# A minibinder for Mediator subunit 11, edit by edit

The target is Mediator of RNA polymerase II transcription subunit 11, from Saccharomycetaceae.

Target sequence: MLPEYVQERLESLNEIDLKLCSLLQETSQIVNSYSELKRGNSTVKPQFEEHLKEFYLNLDVATTNLRKEIQLLDENIGTRLLPINVNKKALGQDTDVLVEQISLLKDILNDKKED

Starting binder sequence: PSNGELKIEIFREKGERAARIAKRIRREYGKMLRRTKDLLIKLVILELWKAATEIFIEIFEGEGMPDKVEEYRRLLEEIEEMIEEVKRRIRRQR

Co-folded model of the target and the binder:
Amino acid sequence: MLPEYVQERLESLNEIDLKLCSLLQETSQIVNSYSELKRGNSTVKPQFEEHLKEFYLNLDVATTNLRKEIQLLDENIGTRLLPINVNKKALGQDTDVLVEQISLLKDILNDKKED
Amino acid sequence: PSNGELKIEIFREKGERAARIAKRIRREYGKMLRRTKDLLIKLVILELWKAATEIFIEIFEGEGMPDKVEEYRRLLEEIEEMIEEVKRRIRRQR
Repeated sequence: MLPEYVQERLESLNEIDLKLCSLLQETSQIVNSYSELKRGNSTVKPQFEEHLKEFYLNLDVATTNLRKEIQLLDENIGTRLLPINVNKKALGQDTDVLVEQISLLKDILNDKKED
Repeated sequence: PSNGELKIEIFREKGERAARIAKRIRREYGKMLRRTKDLLIKLVILELWKAATEIFIEIFEGEGMPDKVEEYRRLLEEIEEMIEEVKRRIRRQR
């Protein structure tokens, strides 16, 4: 039987793994809504944009939660066994990265808006 | 078991799970690209795959898995090359 705090950390890591697996589902939703836009159904444009936001937000949440779990493990042991890049751009960039990626994909859509 | 041994086991468990998930994701994006003929849809898939691959590299760096870091950096370069090739094909059709 693992100690309680170890079980809680493993359960939290399970949640991160599930978010990473959801990327395929999010990609399918993005592709499906984009295909509707290409067929001329512009009413799905807000859904396409929302799916893009969800995809990049889920990536950012998964990264942020993973880094918090690494910090918790280091703090609980009280040693520096591994060099960990916890200050590497993981926090505070989410909005800028999201806006840039959405803008890039919108540019692709607008440049290739043809019948 | 000591706390140091438990931390090592947690990192090993995390690394093995992340590697399995990354391998599945890589396989599934490859399938999507092969099934897709539309260049604009290919470009969307490639950009999403690039973003996911960047996150996996960051995860493998944080978990201390240098072999996986190098493997997925090579994949990232391949994805970027595919993106540029698809963009060239789109421009040629216009």

All structures and outcomes here are computed rather than measured, and real binding may differ.

## Y29K

The Y29K variant is predicted to perform far worse than the template, meaning the best design so far, here the starting binder. On binder helix 1, Y29 rests against target L24 and T27 and hydrogen-bonds to T27. The variant cannot be placed reliably, perhaps because a flexible, charged lysine replaces neither the ring's broad surface nor its well-placed hydroxyl. Y29 stays.

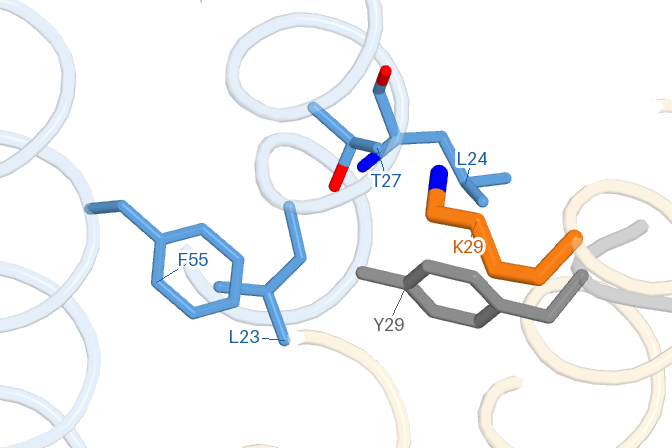
Y29K laid onto the template's pose near target L23, L24, T27 and F55, with the old side chain gray, the new one orange and target residues blue. Only one of the repeated predictions is pictured each time, with dashes for its possible hydrogen bonds; the discussion ignores those that don't recur across predictions.

## L48V

Relative to the template, L48V makes the modelled interaction far weaker. L48, on binder helix 2, nestles among target T27, I30, F55 and Y56. Valine yields no dependable model of the complex. It is also hydrophobic but one carbon shorter, so reach probably matters here. L48 stays.

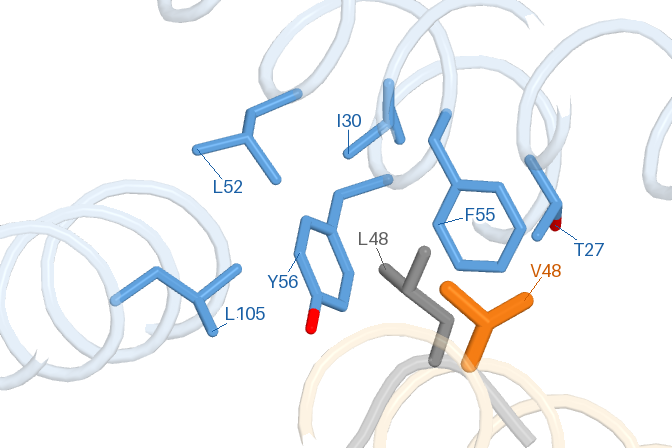
L48V laid onto the template's pose among target T27, I30, F55 and Y56.

## E63Y

Predicted affinity is far higher with E63Y, which becomes the template. On binder helix 2, glutamate only grazes target L66, whereas tyrosine settles against it. An aromatic ring plausibly suits this nonpolar surface better than a charge does. Elsewhere, binder F11 gains contact with target I70, binder I55 meets target T63, and binder K14 hydrogen-bonds to target N14. Binder L6 and I10 lose target P3 and V6, respectively.

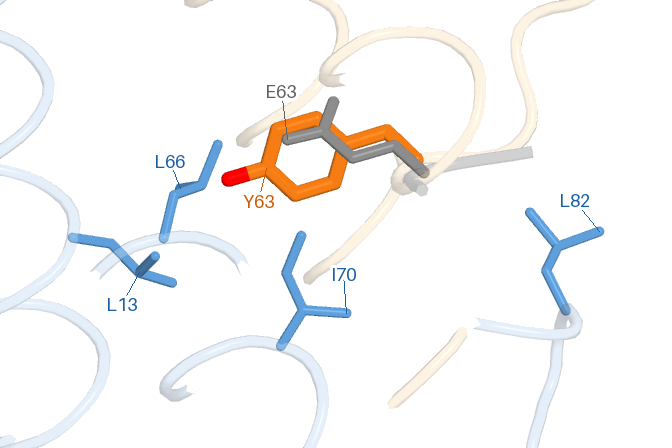
E63Y beside target L13, L66, I70 and L82.

## L40E+I55A

The computed verdict on L40E+I55A is beneficial, and both helix 2 edits join the template. Binder position 40 trades contacts with target Y34 and K112 for a salt bridge to target K38. The smaller binder A55 keeps target L59 but loses T63, while binder I25 gains target L23. The new charge pair is a plausible cause, but neither edit is tested alone.

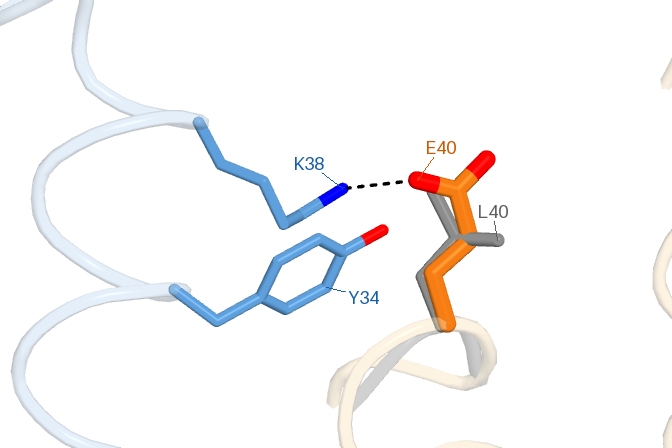
L40E near target Y34 and K38, with the old binder laid onto the new pose.

## I25L+I41V

For predicted binding, I25L+I41V is inconsequential, and the template stands. On binder helix 1, L25 still meets target L23 and L24; on helix 2, V41 still meets target Y34 and K38. The binder shifts, and its Y29 loses target L24. These conservative replacements appear to do the same hydrophobic work as the isoleucines.

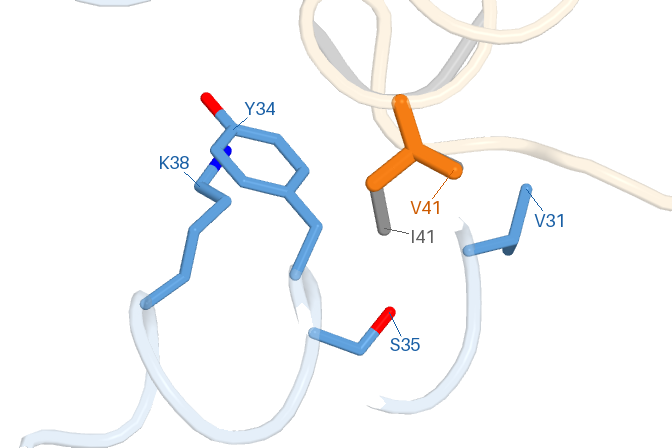
I41V near target V31, Y34, S35 and K38, with the old binder laid onto the new pose.

## L39E+M82W

L39E+M82W is expected to perform on a par with the template and is not kept. Binder positions 39, on helix 2, and 82, on helix 3, have no lasting target contact before or after. That may be why a new charge and a bulky ring matter so little, although the pose moves.

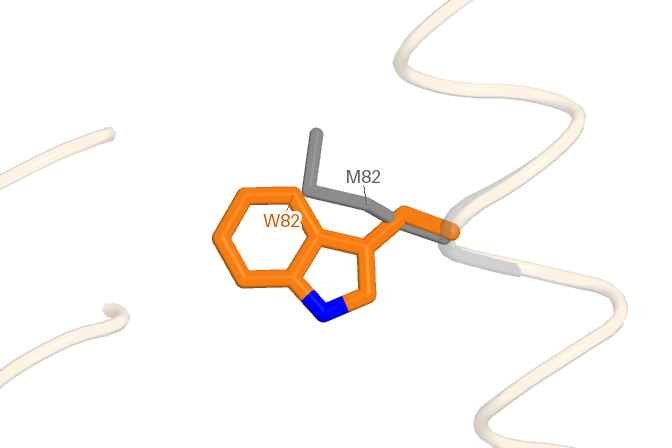
M82W in an overlay of the two binders, with no target residue close enough to draw.

## R20S+R34E

R20S+R34E makes the modelled interaction neither stronger nor weaker, so both arginines stay. Neither helix 1 position engages the target consistently in either form. The binder repositions and its K7 gains a salt bridge to target D74, a reminder that an extra charge pair need not improve a design.

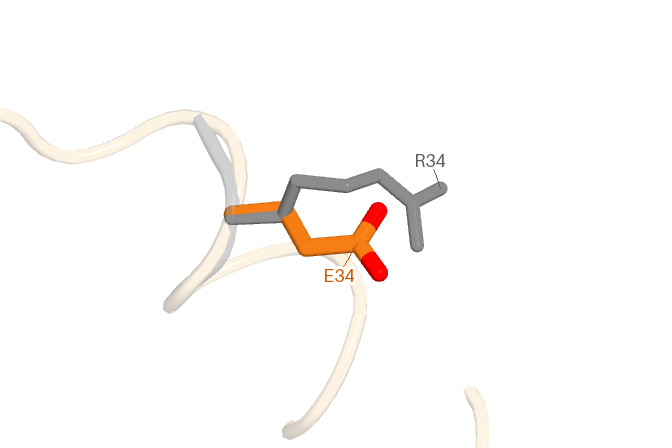
R34E in an overlay of the two binders, with no target residue nearby.

## R17N+I25M

Predicted affinity is similar with R17N+I25M, and the template is unchanged. On binder helix 1, N17 gives up arginine's salt bridge to target D17 and only brushes that residue. Binder M25 keeps the contacts with target L23 and L24 in a shifted pose. The bridge looks dispensable, although paired edits can mask each other.

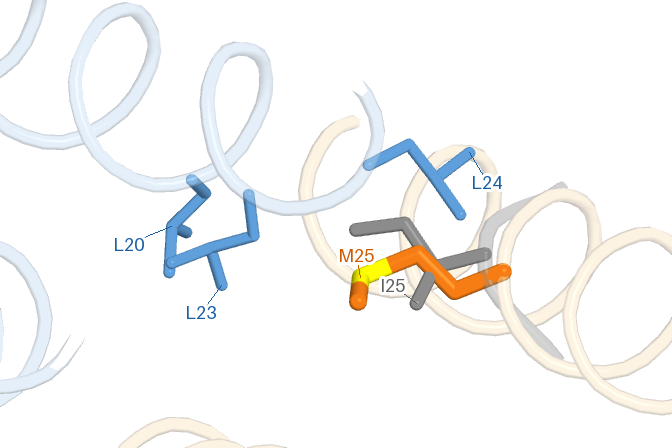
I25M near target L20, L23 and L24, with the old binder laid onto the new pose.

## R24K

The computed verdict on R24K is neutral, and the edit is left out. It preserves the positive charge on binder helix 1. The pose changes, but neither side chain holds on to the target.

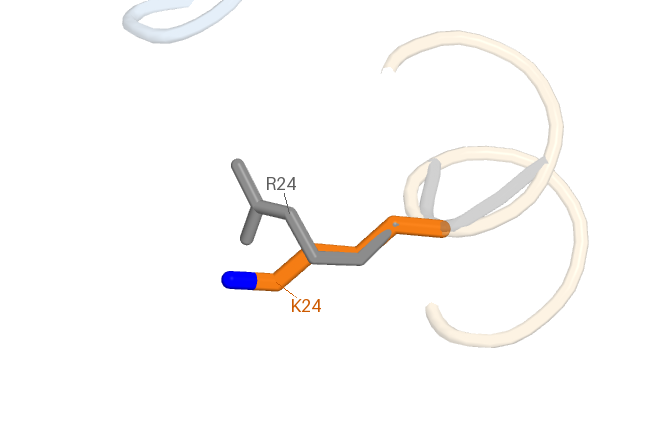
R24K in an overlay of the two binders, with no target residue in range.

## L39I

L39I has little effect on predicted binding, so binder L39 remains. The edit moves a branch point in a helix 2 side chain that forms no stable target contact in either version, even as the binder shifts.

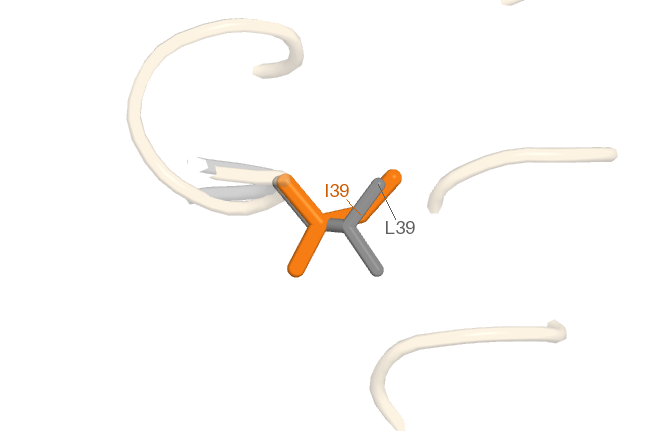
L39I in an overlay of the two binders, with no target residue nearby.

## K23N

The K23N variant is predicted to match the template and is set aside. It removes a charge from binder helix 1 and the pose moves, but neither lysine nor asparagine has a regular partner on the target.

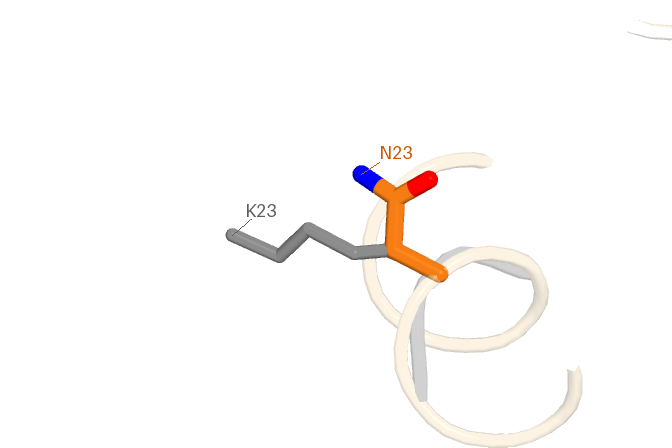
K23N in an overlay of the two binders, with no target residue close enough to draw.

## R26Y+A52M

R26Y+A52M makes the modelled interaction weaker, and neither edit is kept. On binder helix 2, A52 lightly touches target L23, F55 and L59, while methionine presses against L23 and L59. Binder position 26, on helix 1, makes no persistent contact either way. The pose shifts, and binder D38 comes to rest against target K38. Methionine may crowd a spot where the helices sit close, but R26Y cannot be excluded as the cause.

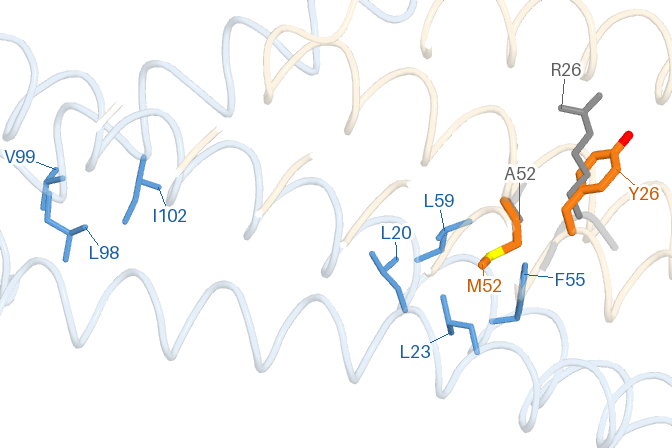
R26Y+A52M, with target residues including L20, L23, F55 and L59.

## R24K+E61R

Predicted affinity is similar with R24K+E61R, so the template stands. Neither binder position, 24 on helix 1 or 61 on helix 2, keeps a target contact before or after. As the pose moves, binder E58 loses its salt bridge to target R67 at no evident net cost.

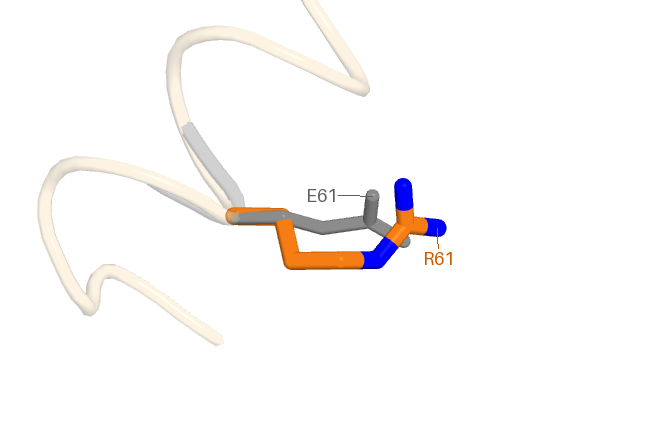
E61R in an overlay of the two binders, with no target residue in range.

## K37E

K37E is computed to be inconsequential and is not carried forward. It reverses a charge in the binder loop between helices 1 and 2. The pose shifts, but neither charge finds a lasting target partner.

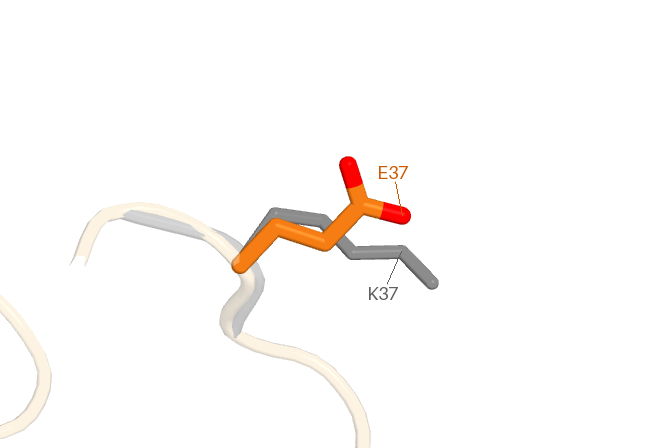
K37E in an overlay of the two binders, with no target residue nearby.

## K7L

For predicted binding, K7L is beneficial, and it enters the template. Near the start of binder helix 1, lysine contacts only target L73. Leucine keeps that contact and adds target Y5, V6 and R9. The binder resettles, bringing its N3 against target P3 and V6, and its L6 against target P3. A branched hydrophobic side chain probably fits this largely nonpolar patch better and helps seat the helix end.

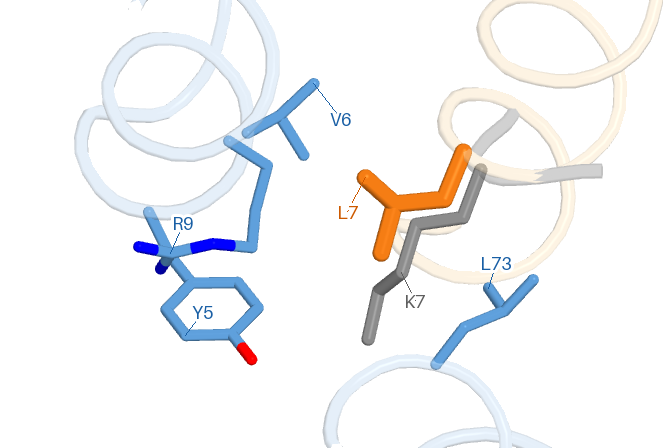
K7L among target Y5, V6, R9 and L73, with the old binder laid onto the new pose.

## R17N

On its own, R17N is expected to perform on a par with the template, and binder R17 stays. Asparagine replaces the salt bridge to target D17 with a hydrogen bond. Together with R17N+I25M, this suggests that the helix 1 position does not need a positive charge.

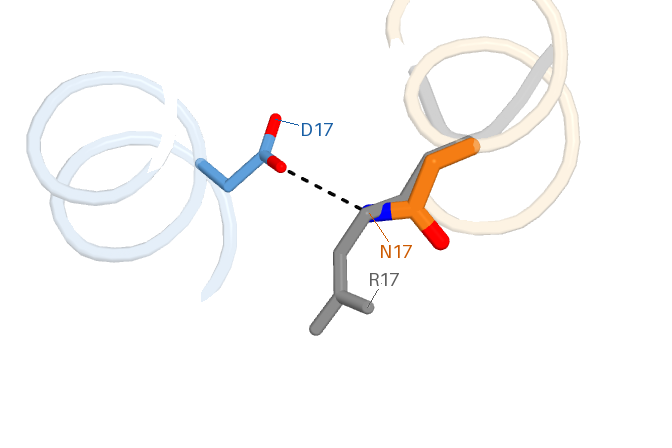
R17N beside target D17.

## G62N

G62N leaves the modelled interaction neither stronger nor weaker and is not adopted. On binder helix 2, glycine skims target I70 and L82, whereas asparagine lies against target L66 and I70. The cost of putting a polar amide on a nonpolar surface may offset the added contact.

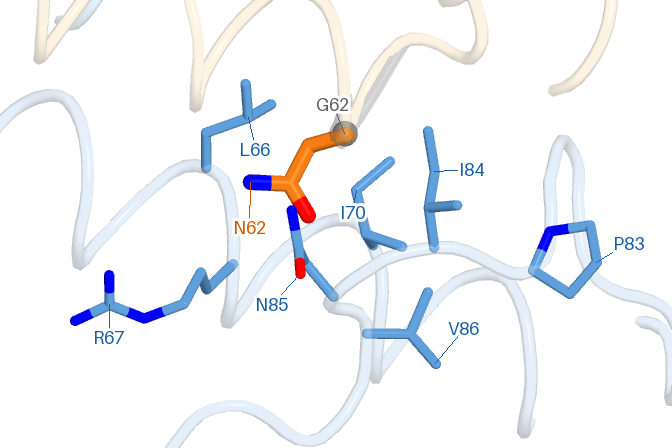
G62N with target residues including L66, R67, I70 and P83.

## The resulting design and what the target wants

The best design is K7L+L40E+I55A+E63Y, predicted to bind far better than the starting binder.

Final binder sequence: PSNGELLIEIFREKGERAARIAKRIRREYGKMLRRTKDLEIKLVILELWKAATEAFIEIFEGYGMPDKVEEYRRLLEEIEEMIEEVKRRIRRQR

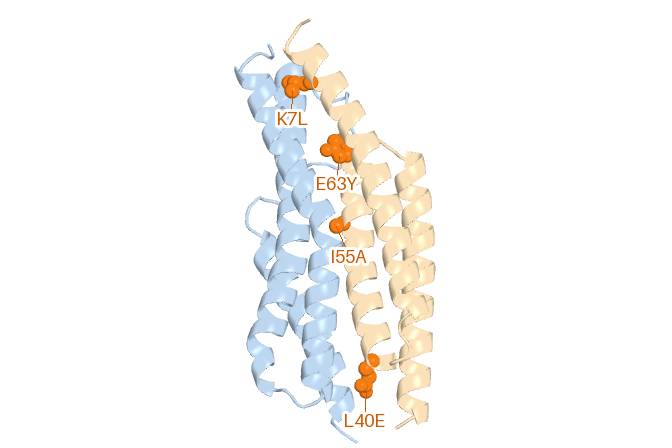
The final complex, with the target pale blue, the binder pale orange and side chains that differ from the start as orange spheres.

The predictions favor a long, mostly hydrophobic face on binder helices 1 and 2. Three binder positions show the largest effects: tyrosine at 29 against target L24 and T27, leucine at 48 reaching target I30, F55 and Y56, and tyrosine at 63 on target L66. Leucine at binder position 7 extends this face toward target Y5 and V6. Glutamate at 40, opposite target K38, and alanine at 55 are favored as a pair.

Other binder positions are more forgiving. Positions 25 and 41 accept the hydrophobic replacements tried, 17 and 62 accept asparagine, and variants edited only away from the interface change little. The predictions argue against lysine at 29, a shorter side chain at 48, the original charged residues at 7 and 63, and methionine at 52 combined with tyrosine at 26.